Substitutions in a minibinder against an Mth938-like domain-containing protein

The target is the Mth938-like domain-containing protein from unclassified Kangiella.

Target sequence: MNSYDNSKIIINGVSYSEPIAINGEKIITNSAIPAIKDMSIKDLKSLGFSDYEVVLLGTGNTLEFPDWELVEEAQCLGTPLEIMNTGAACRTFAILAGEGRKVLAILQP

Starting binder, the first reference: MRVALIDFIFEAKEEPPIYGQYIEVDGRRLYLHNVEELSKGKWVLMIYTSLDAEKVVEKTKKILKERGINVKDVEIEYFEQ

Backbone model:
């Protein structure tokens, strides 16, 4: 069960205090995840974002938007980037992944 | 560029089954995920988009109606990014 509690991301009982990315099968640990304001299309590409139906960007306790150009670039490349707080991202991810859909969640604590 | 913040106000007895649903506007998908209960039985769906707001409103009302949800009010605000 994936959840978010006061700047901690909990995946199957394990707590993370740093940014992580997850898909329906695993935690993706081989890519650095920058702060929301520093995120670029190259960061999304390094996570293989175009392989997914949608990317959920969880921005922490409160909603924080990246440069909107990033959202536009992801959309133009065929995979929408959806911005929400990390709690909402965990809930949305659980539903999509539970339905067997290809979802990537990039989660800021 | 100009981004629209669109609020759809509606009544429902329980959380609407909209997570993972999307609309398409001009060939682009927009996923529905920002839903909050404002008070008992009163809900808002919030959409942030640079897509055509009128088309987003039309299609969002349609997908909600297909799920038994009649939108009571729509509020749109714009800001520059």
């Amino acid at each position: 069960m994936n959840s978010y509690d006061n700047s901690k991301i909990i995946i199957n009982g394990v707590s993370y205090s740093e940014p992580i990315a997850i898909n329906g099968e695993k935690i993706i640990t081989n890519s650095a995840i920058p702060a929301i304001k520093d995120m670029s299309i190259k960061d999304l590409k390094s996570l293989g974002f175009s392989d997914y139906e949608v990317v959920l960007l969880g921005t922490g306790n409160t909603l924080e938007f990246p440069d909107w150009e990033l959202v536009e670039e992801a959309q133009c490349l065929g995979t929408p980037l959806e911005i929400m707080n990390t709690g909402a991202a965990c809930r949305t991810f659980a539903i999509l992944a539970g339905e067997g859909r290809k979802v990537l969640a990039i989660l800021q604590p | 560029m100009r981004v629209a913040l669109i609020d759809f106000i509606f009544e429902a007895k329980e959380e609407p089954p909209i997570y993972g649903q999307y609309i398409e506007v001009d060939g682009r998908r927009l996923y529905l995920h920002n839903v909050e209960e404002l008070s008992k039985g009163k809900w808002v769906l919030m959409i942030y988009t640079s897509l055509d707001a009128e088309k987003v409103v039309e299609k969002t009302k349609k997908i909600l109606k297909e799920r038994g949800i009649n939108v009571k009010d729509v509020e749109i605000e714009y800001f520059e990014q």

Every structure and every effect on binding described here is computed, read from modelled complexes and how favorable their interfaces look; nothing has been measured.

1. Q: Met1 of the binder, in its first strand, lies against Trp68 and Glu72 on a target helix. What does the substitution methionine 1 to lysine do?
A: It is expected to leave affinity about where it was, so the reference stays unchanged. Lys1 keeps only a slight touch on the target's Trp68 and loses Glu72. A likely reading is that this edge position adds little, since trading a greasy side chain for a charged one costs nothing visible.

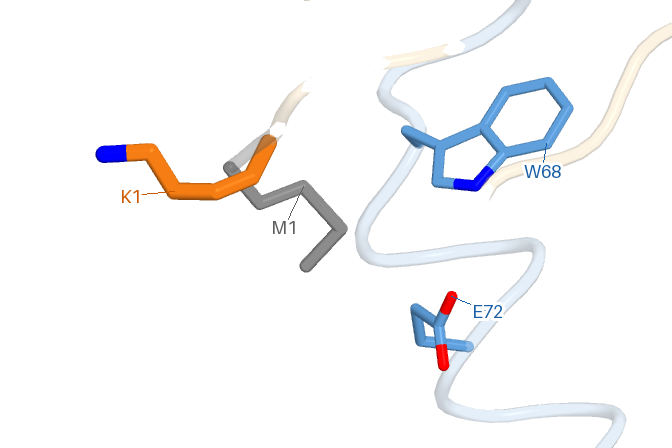
Methionine 1 to lysine, with the old side chain in gray, the new one in orange, and the target's Trp68 and Glu72 in blue. These views use one predicted model apiece and draw its polar contacts as dashes; a bond that most other predictions lack is treated as absent in the text.

2. Q: Binder Tyr48, in the fifth strand, rests on the target's Leu63 and Phe65. What follows from tyrosine 48 to phenylalanine, which removes only the hydroxyl?
A: Affinity is expected to hold steady, and the reference is kept. Phe48 rests on the same two target residues. The hydroxyl made no listed contact with the target, so it is probably the nonpolar ring that matters here.

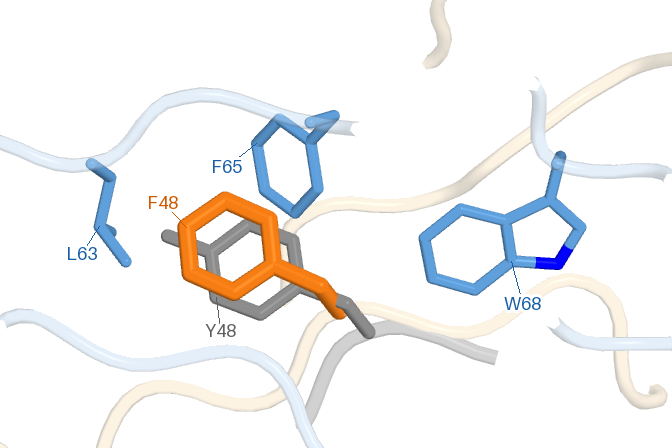
Tyrosine 48 to phenylalanine, beside the target's Leu63, Phe65 and Trp68.

3. Q: Tyr19 sits in a binder loop and touches the target's Ile95. How does the mutant with tyrosine 19 to phenylalanine compare?
A: No real change in affinity is expected, and the reference carries on as before. Phe19 still meets Ile95 and also lies against the target's Arg91. As the aromatic ring is retained, the loss of the hydroxyl seems to be tolerated.

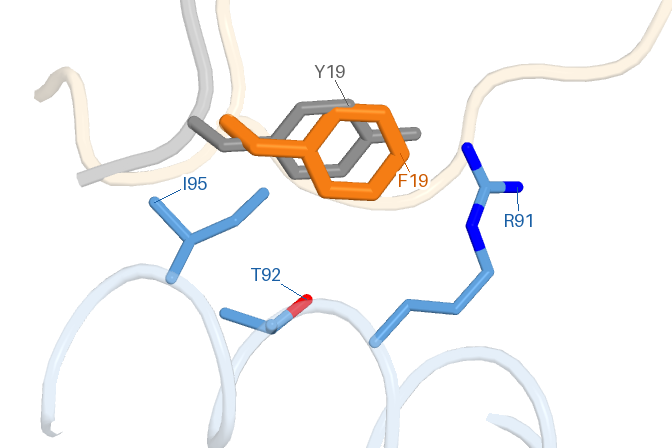
Tyrosine 19 to phenylalanine, with the target's Arg91, Thr92 and Ile95.

4. Q: Tyr31, in the binder's third strand, is busy: it hydrogen-bonds to the target's Glu53, touches Glu53, Val54, Pro80 and Glu82, and pairs through its backbone with Glu82. What happens on tyrosine 31 to leucine?
A: This substitution is expected to enhance affinity, by a plain margin, and it becomes part of the reference. Leu31 keeps the backbone hydrogen bond to Glu82 and contact with that residue, but the other contacts go. Elsewhere, binder Tyr22 now hydrogen-bonds to Glu53 and Tyr19 to Thr92, while binder His33 lets go of Glu82. The smaller side chain may leave room for these neighbours, though the contact changes alone do not settle the matter.

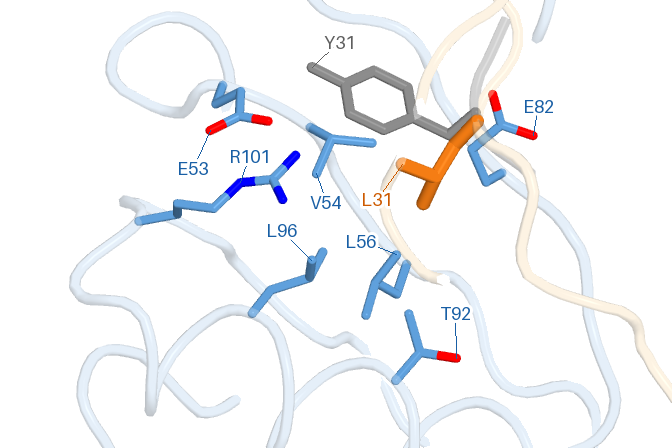
Tyrosine 31 to leucine, with the target's Glu53, Val54, Leu56, Glu82, Thr92, Leu96 and Arg101.

5. Q: Arg28, also in the third strand, forms a salt bridge with the target's Glu72 and lies along Gln75. What does arginine 28 to glutamate do?
A: It is expected to reduce affinity severely, and the reference does not take it up. The model gives no trustworthy placement for the interface, so new contacts cannot be read. The probable cause is charge: a negative side chain now faces the target's negative Glu72.

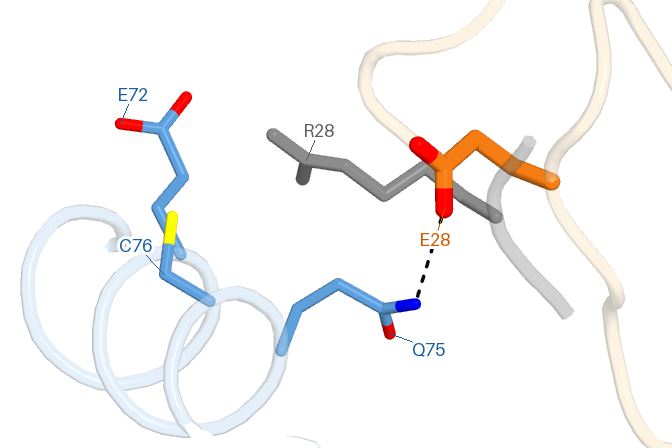
Arginine 28 to glutamate, near the target's Glu72, Gln75 and Cys76.

6. Q: Ser50, in a binder loop, hydrogen-bonds to the target's Trp68 and Glu72 and rests on Trp68. Is the slightly larger amide of serine 50 to asparagine an even exchange?
A: The mutant is expected to have reduced affinity, a clear but not drastic loss, and serine stays in the reference. Asn50 still touches Trp68 and hydrogen-bonds to Glu72, but its hydrogen bond to Trp68 is gone. So is the backbone hydrogen bond between binder Arg29 and the target's Gln75. The added bulk probably fits less well in this spot.

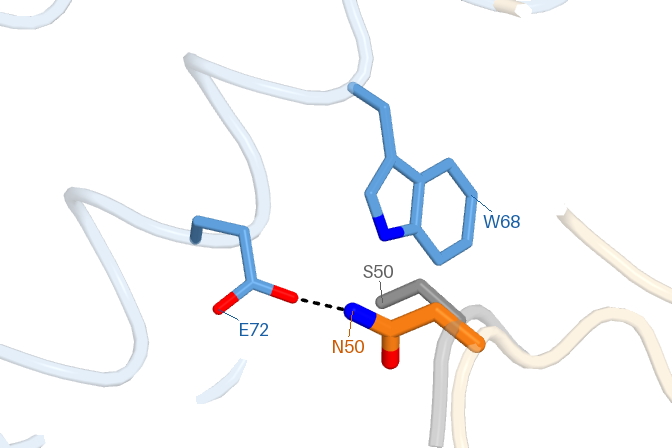
Serine 50 to asparagine, with the target's Trp68 and Glu72.

7. Q: The side chain of binder Arg29, in the third strand, hydrogen-bonds to the backbone of the target's Glu53 and lies on Pro80, while its own backbone bonds to Gln75. What becomes of affinity with arginine 29 to glutamine?
A: A large reduction is expected, and the reference keeps its arginine. Again the modelled interface is too uncertain for its contacts to be described. Glutamine is shorter and carries no charge, so it likely cannot replace what arginine does beside the acidic Glu53.

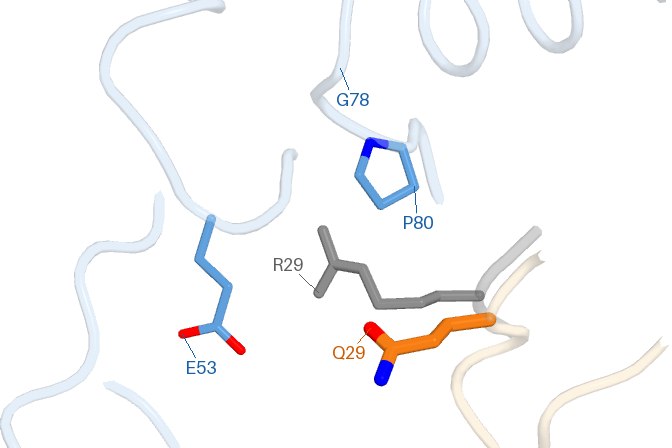
Arginine 29 to glutamine, with the target's Glu53, Gly78 and Pro80.

8. Q: Tyr22, in the binder's second strand, touches the target's Glu53 and hydrogen-bonds to it. What does tyrosine 22 to glutamate bring?
A: Reduced affinity is expected, to a plain degree, so the reference remains as it was. Glu22 gains a salt bridge with the target's Arg101 but also sits near Glu53, which has the same charge. Around it, Tyr19 and Gly20 of the binder lose their hydrogen bonds to Thr92 and Arg101, and Arg29 swaps its bond to the Glu53 backbone for a salt bridge with that residue. Repulsion between the two glutamates is a reasonable explanation.

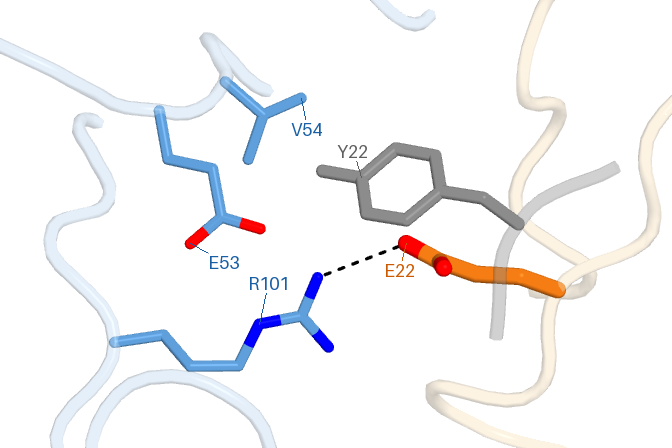
Tyrosine 22 to glutamate, with the target's Glu53, Val54 and Arg101.

9. Q: Binder Tyr48 returns, still resting on the target's Leu63 and Phe65. Can it give up its ring altogether, in tyrosine 48 to leucine?
A: Affinity is expected to stay about the same, and the reference is not altered. Leu48 meets Leu63 and Phe65 and reaches Trp68 and Ile83 too, while binder Arg29 loses its contacts with Gln75 and Pro80. Taken with the phenylalanine mutant, this suggests that a sizeable nonpolar surface is enough here.

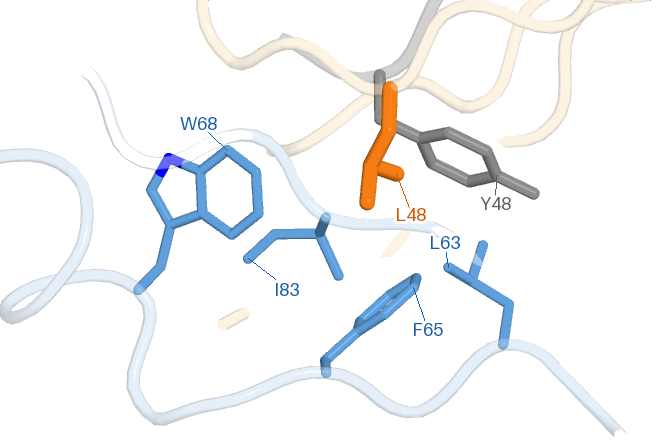
Tyrosine 48 to leucine, with the target's Leu63, Phe65, Trp68 and Ile83.

10. Q: Val3, in the binder's first strand, lies against the target's Trp68. What does one extra carbon do, in valine 3 to isoleucine?
A: Affinity is expected to be greatly enhanced, and the substitution joins leucine 31 in the reference. Ile3 touches the same Trp68. Nearby, binder Gln81 now hydrogen-bonds to the backbones of the target's Pro66 and Trp68 and touches Asp67. The larger nonpolar side chain probably covers the tryptophan better, though how much of the gain comes through Gln81 cannot be separated.

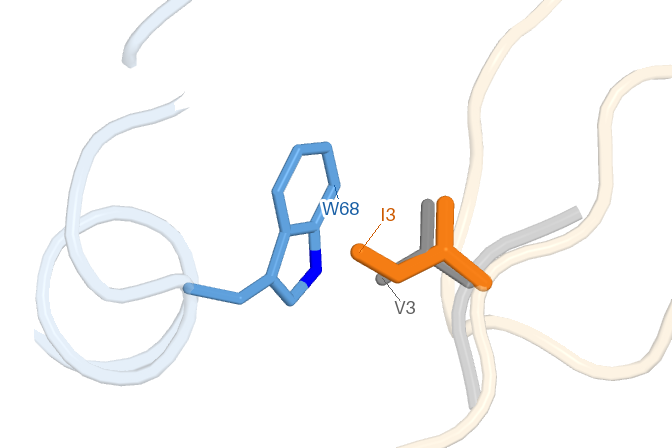
Valine 3 to isoleucine, against the target's Trp68.

11. Q: Gly20, in the second strand of the binder, has no side chain and meets the target through a backbone hydrogen bond to Arg101. What does the largest side chain do there, in glycine 20 to tryptophan?
A: It is expected to reduce affinity drastically, and glycine remains in the reference. Trp20 makes contacts of its own, a hydrogen bond to Thr92 and packing against Thr92, Ile95 and Leu96. However, the backbone bond to Arg101 disappears, and binder Tyr19 loses its hold on Thr92 and Ile95. The bulk seems to push aside what was already there.

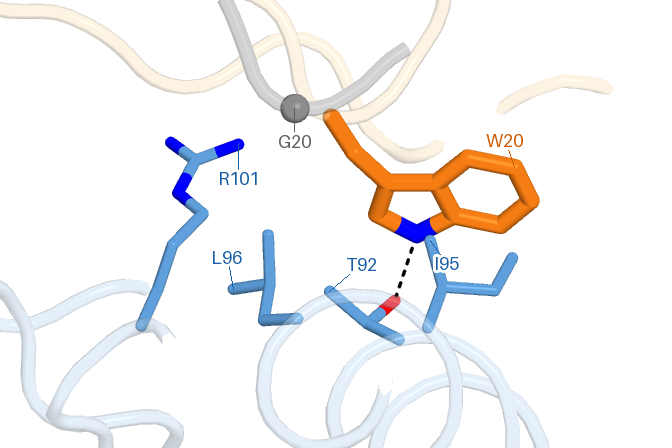
Glycine 20 to tryptophan, with the target's Thr92, Ile95, Leu96 and Arg101.

12. Q: Binder Leu31 touches the target's Glu82 and bonds to it through the backbone. With an acidic residue so close, what does leucine 31 to arginine do?
A: The mutant is expected to lose a great deal of affinity, and leucine stays in the reference. Arg31 does form a salt bridge with Glu82 and touches Leu96, but it also comes near the target's Arg101, as does binder Arg29. Binder Tyr19 gives up Thr92 and Ile95. Crowding of positive charges is the likely cost, and one salt bridge does not appear to repay it.

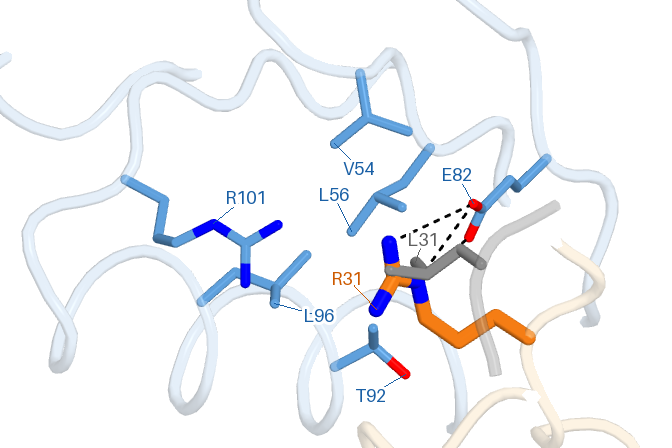
Leucine 31 to arginine, with the target's Val54, Leu56, Glu82, Thr92, Leu96 and Arg101.

13. Q: Thr49, in the fifth strand, only grazes the target's Trp68. Does a greasier side chain, in threonine 49 to leucine, make more of that tryptophan?
A: Affinity is expected to fall heavily, and the reference keeps threonine. Leu49 also does no more than graze Trp68. Meanwhile binder Met1 loses Glu72, and binder Arg28 and Arg29 lose their contacts with Gln75. A bulkier, nonpolar side chain may disturb its neighbours here, but the direct contacts do not explain so large a drop.

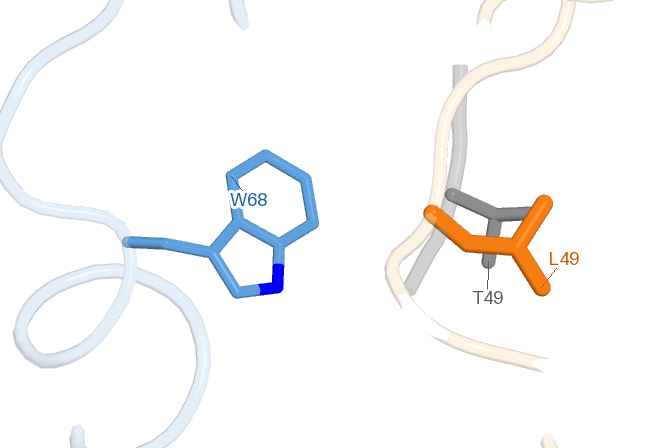
Threonine 49 to leucine, near the target's Trp68.

14. Q: The side chain of Gln81, at the end of the binder, hydrogen-bonds to the backbones of the target's Pro66 and Trp68 and touches Asp67 and Trp68. What does glutamine 81 to valine do?
A: It is expected to reduce affinity, by a plain amount, so the reference holds on to glutamine. Val81 touches only Trp68. Its side chain cannot hydrogen-bond, which probably accounts for the loss.

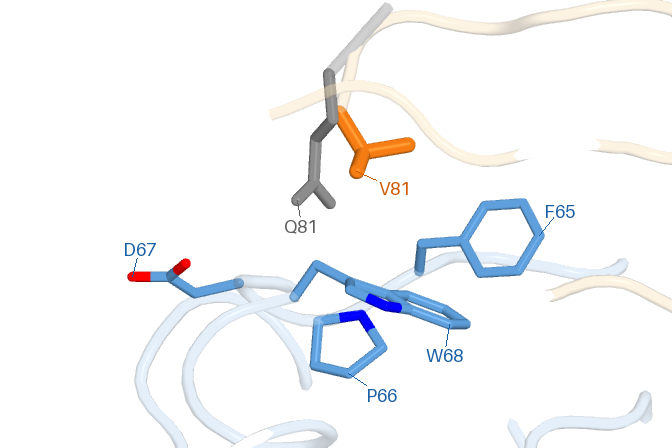
Glutamine 81 to valine, with the target's Phe65, Pro66, Asp67 and Trp68.

15. Q: Leu30, in the third strand, makes only slight contact with the target's Gln75 and Glu82. What comes of leucine 30 to isoleucine, a change of shape but not of size?
A: Affinity is expected to be enhanced, plainly though not dramatically, and isoleucine 30 enters the reference beside isoleucine 3 and leucine 31. Ile30 grazes Glu82 alone. The contacts therefore offer no explanation, and the reason stays open.

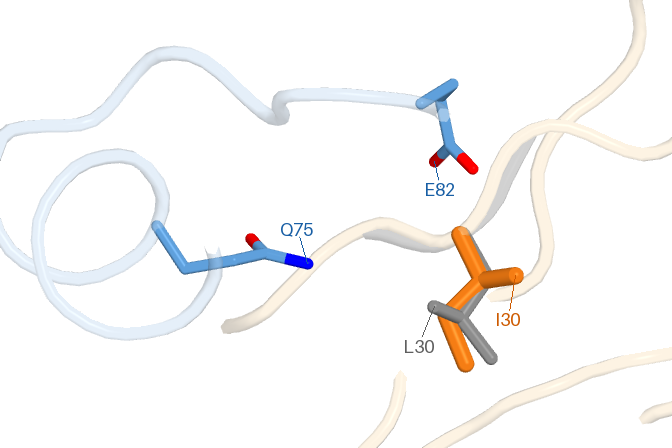
Leucine 30 to isoleucine, with the target's Gln75 and Glu82.

16. Q: In the present reference, binder Arg28 lies along the target's Gln75 and no longer shows its salt bridge to Glu72. What if its charge is removed, in arginine 28 to glutamine?
A: Little or no shift in affinity is expected, and the reference is retained. Gln28 lies along Gln75 just as arginine did. A neutral polar side chain seems to serve here, whereas the negative glutamate tried earlier did not.

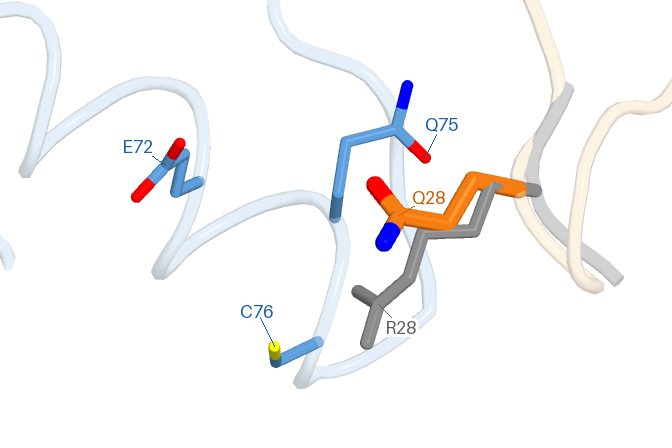
Arginine 28 to glutamine, with the target's Glu72, Gln75 and Cys76.

17. Q: Binder Thr49 is tested again beside the target's Trp68, which it hardly reaches. Does the more flexible side chain of threonine 49 to methionine fare differently from leucine?
A: It does not: a large reduction in affinity is expected, and threonine stays. Met49 makes the same faint contact with Trp68. Binder Arg28 regains a salt bridge with Glu72, but Met1 loses Glu72 and Arg29 loses the backbone of Glu53. Both replacements are larger and nonpolar, which is probably what this position resists.

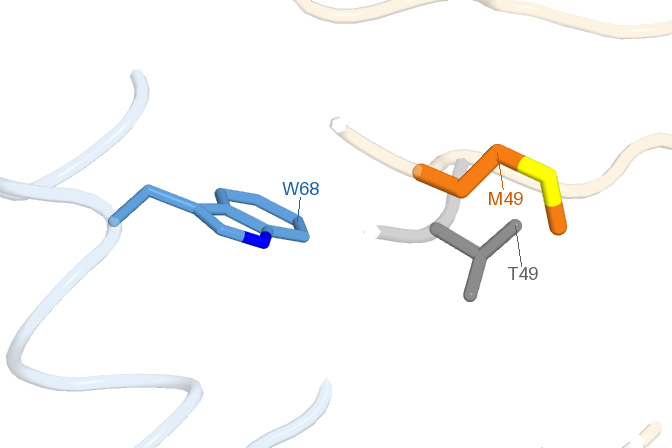
Threonine 49 to methionine, near the target's Trp68.

18. Q: Binder Tyr19 now hydrogen-bonds to the target's Thr92 and touches Thr92 and Ile95. Can a side chain with no ring stand in, in tyrosine 19 to glutamine?
A: Affinity is expected to be about equal, so the reference is left alone. Gln19 keeps contact with Ile95 but loses Thr92. Since phenylalanine was also neutral, neither the ring nor the hydroxyl seems essential in this loop.

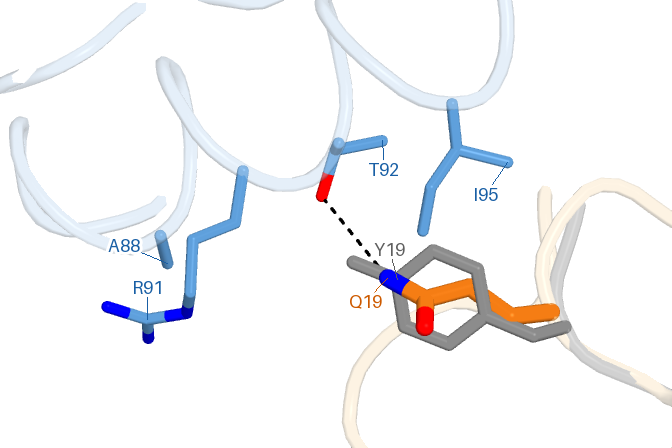
Tyrosine 19 to glutamine, with the target's Ala88, Arg91, Thr92 and Ile95.

The best design is the last reference, which carries valine 3 to isoleucine, leucine 30 to isoleucine and tyrosine 31 to leucine. Its interface is modelled with confidence, and its affinity is expected to be far greater than that of the starting binder.

Best design: MRIALIDFIFEAKEEPPIYGQYIEVDGRRILLHNVEELSKGKWVLMIYTSLDAEKVVEKTKKILKERGINVKDVEIEYFEQ

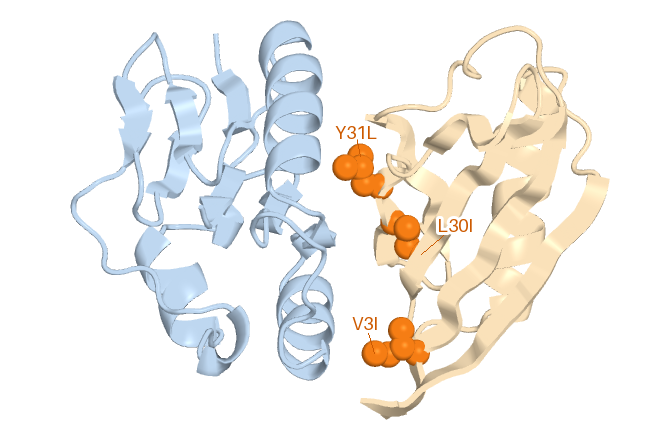
The whole final complex, with the target in pale blue, the binder in pale orange, and the side chains that differ from the start as orange spheres.

Q: What does this target want from a binder?
A: The predictions favor a nonpolar patch over the target's Trp68, Leu63 and Phe65. Position 3 does best with isoleucine, while position 48 accepts tyrosine, phenylalanine or leucine. Beside Trp68, polar side chains also count: serine at 50 is preferred to asparagine, and glutamine at 81 to valine.

Around the target's acidic Glu53 and Glu72, the predictions favor avoiding negative charge. Arginine is preferred at 29; at 28, arginine and glutamine look equal and glutamate is poor; at 22, tyrosine is better than glutamate. Positive charge is no cure-all, because near Glu82 and Arg101 position 31 prefers leucine to tyrosine and, by a wide margin, to arginine.

Bulk is best kept away from position 20, where glycine outdoes tryptophan, and from position 49, where threonine outdoes leucine and methionine. Isoleucine is favored at 30 for reasons the contacts do not show. Positions 1 and 19 tolerate the changes tried, which makes them the freest places to vary.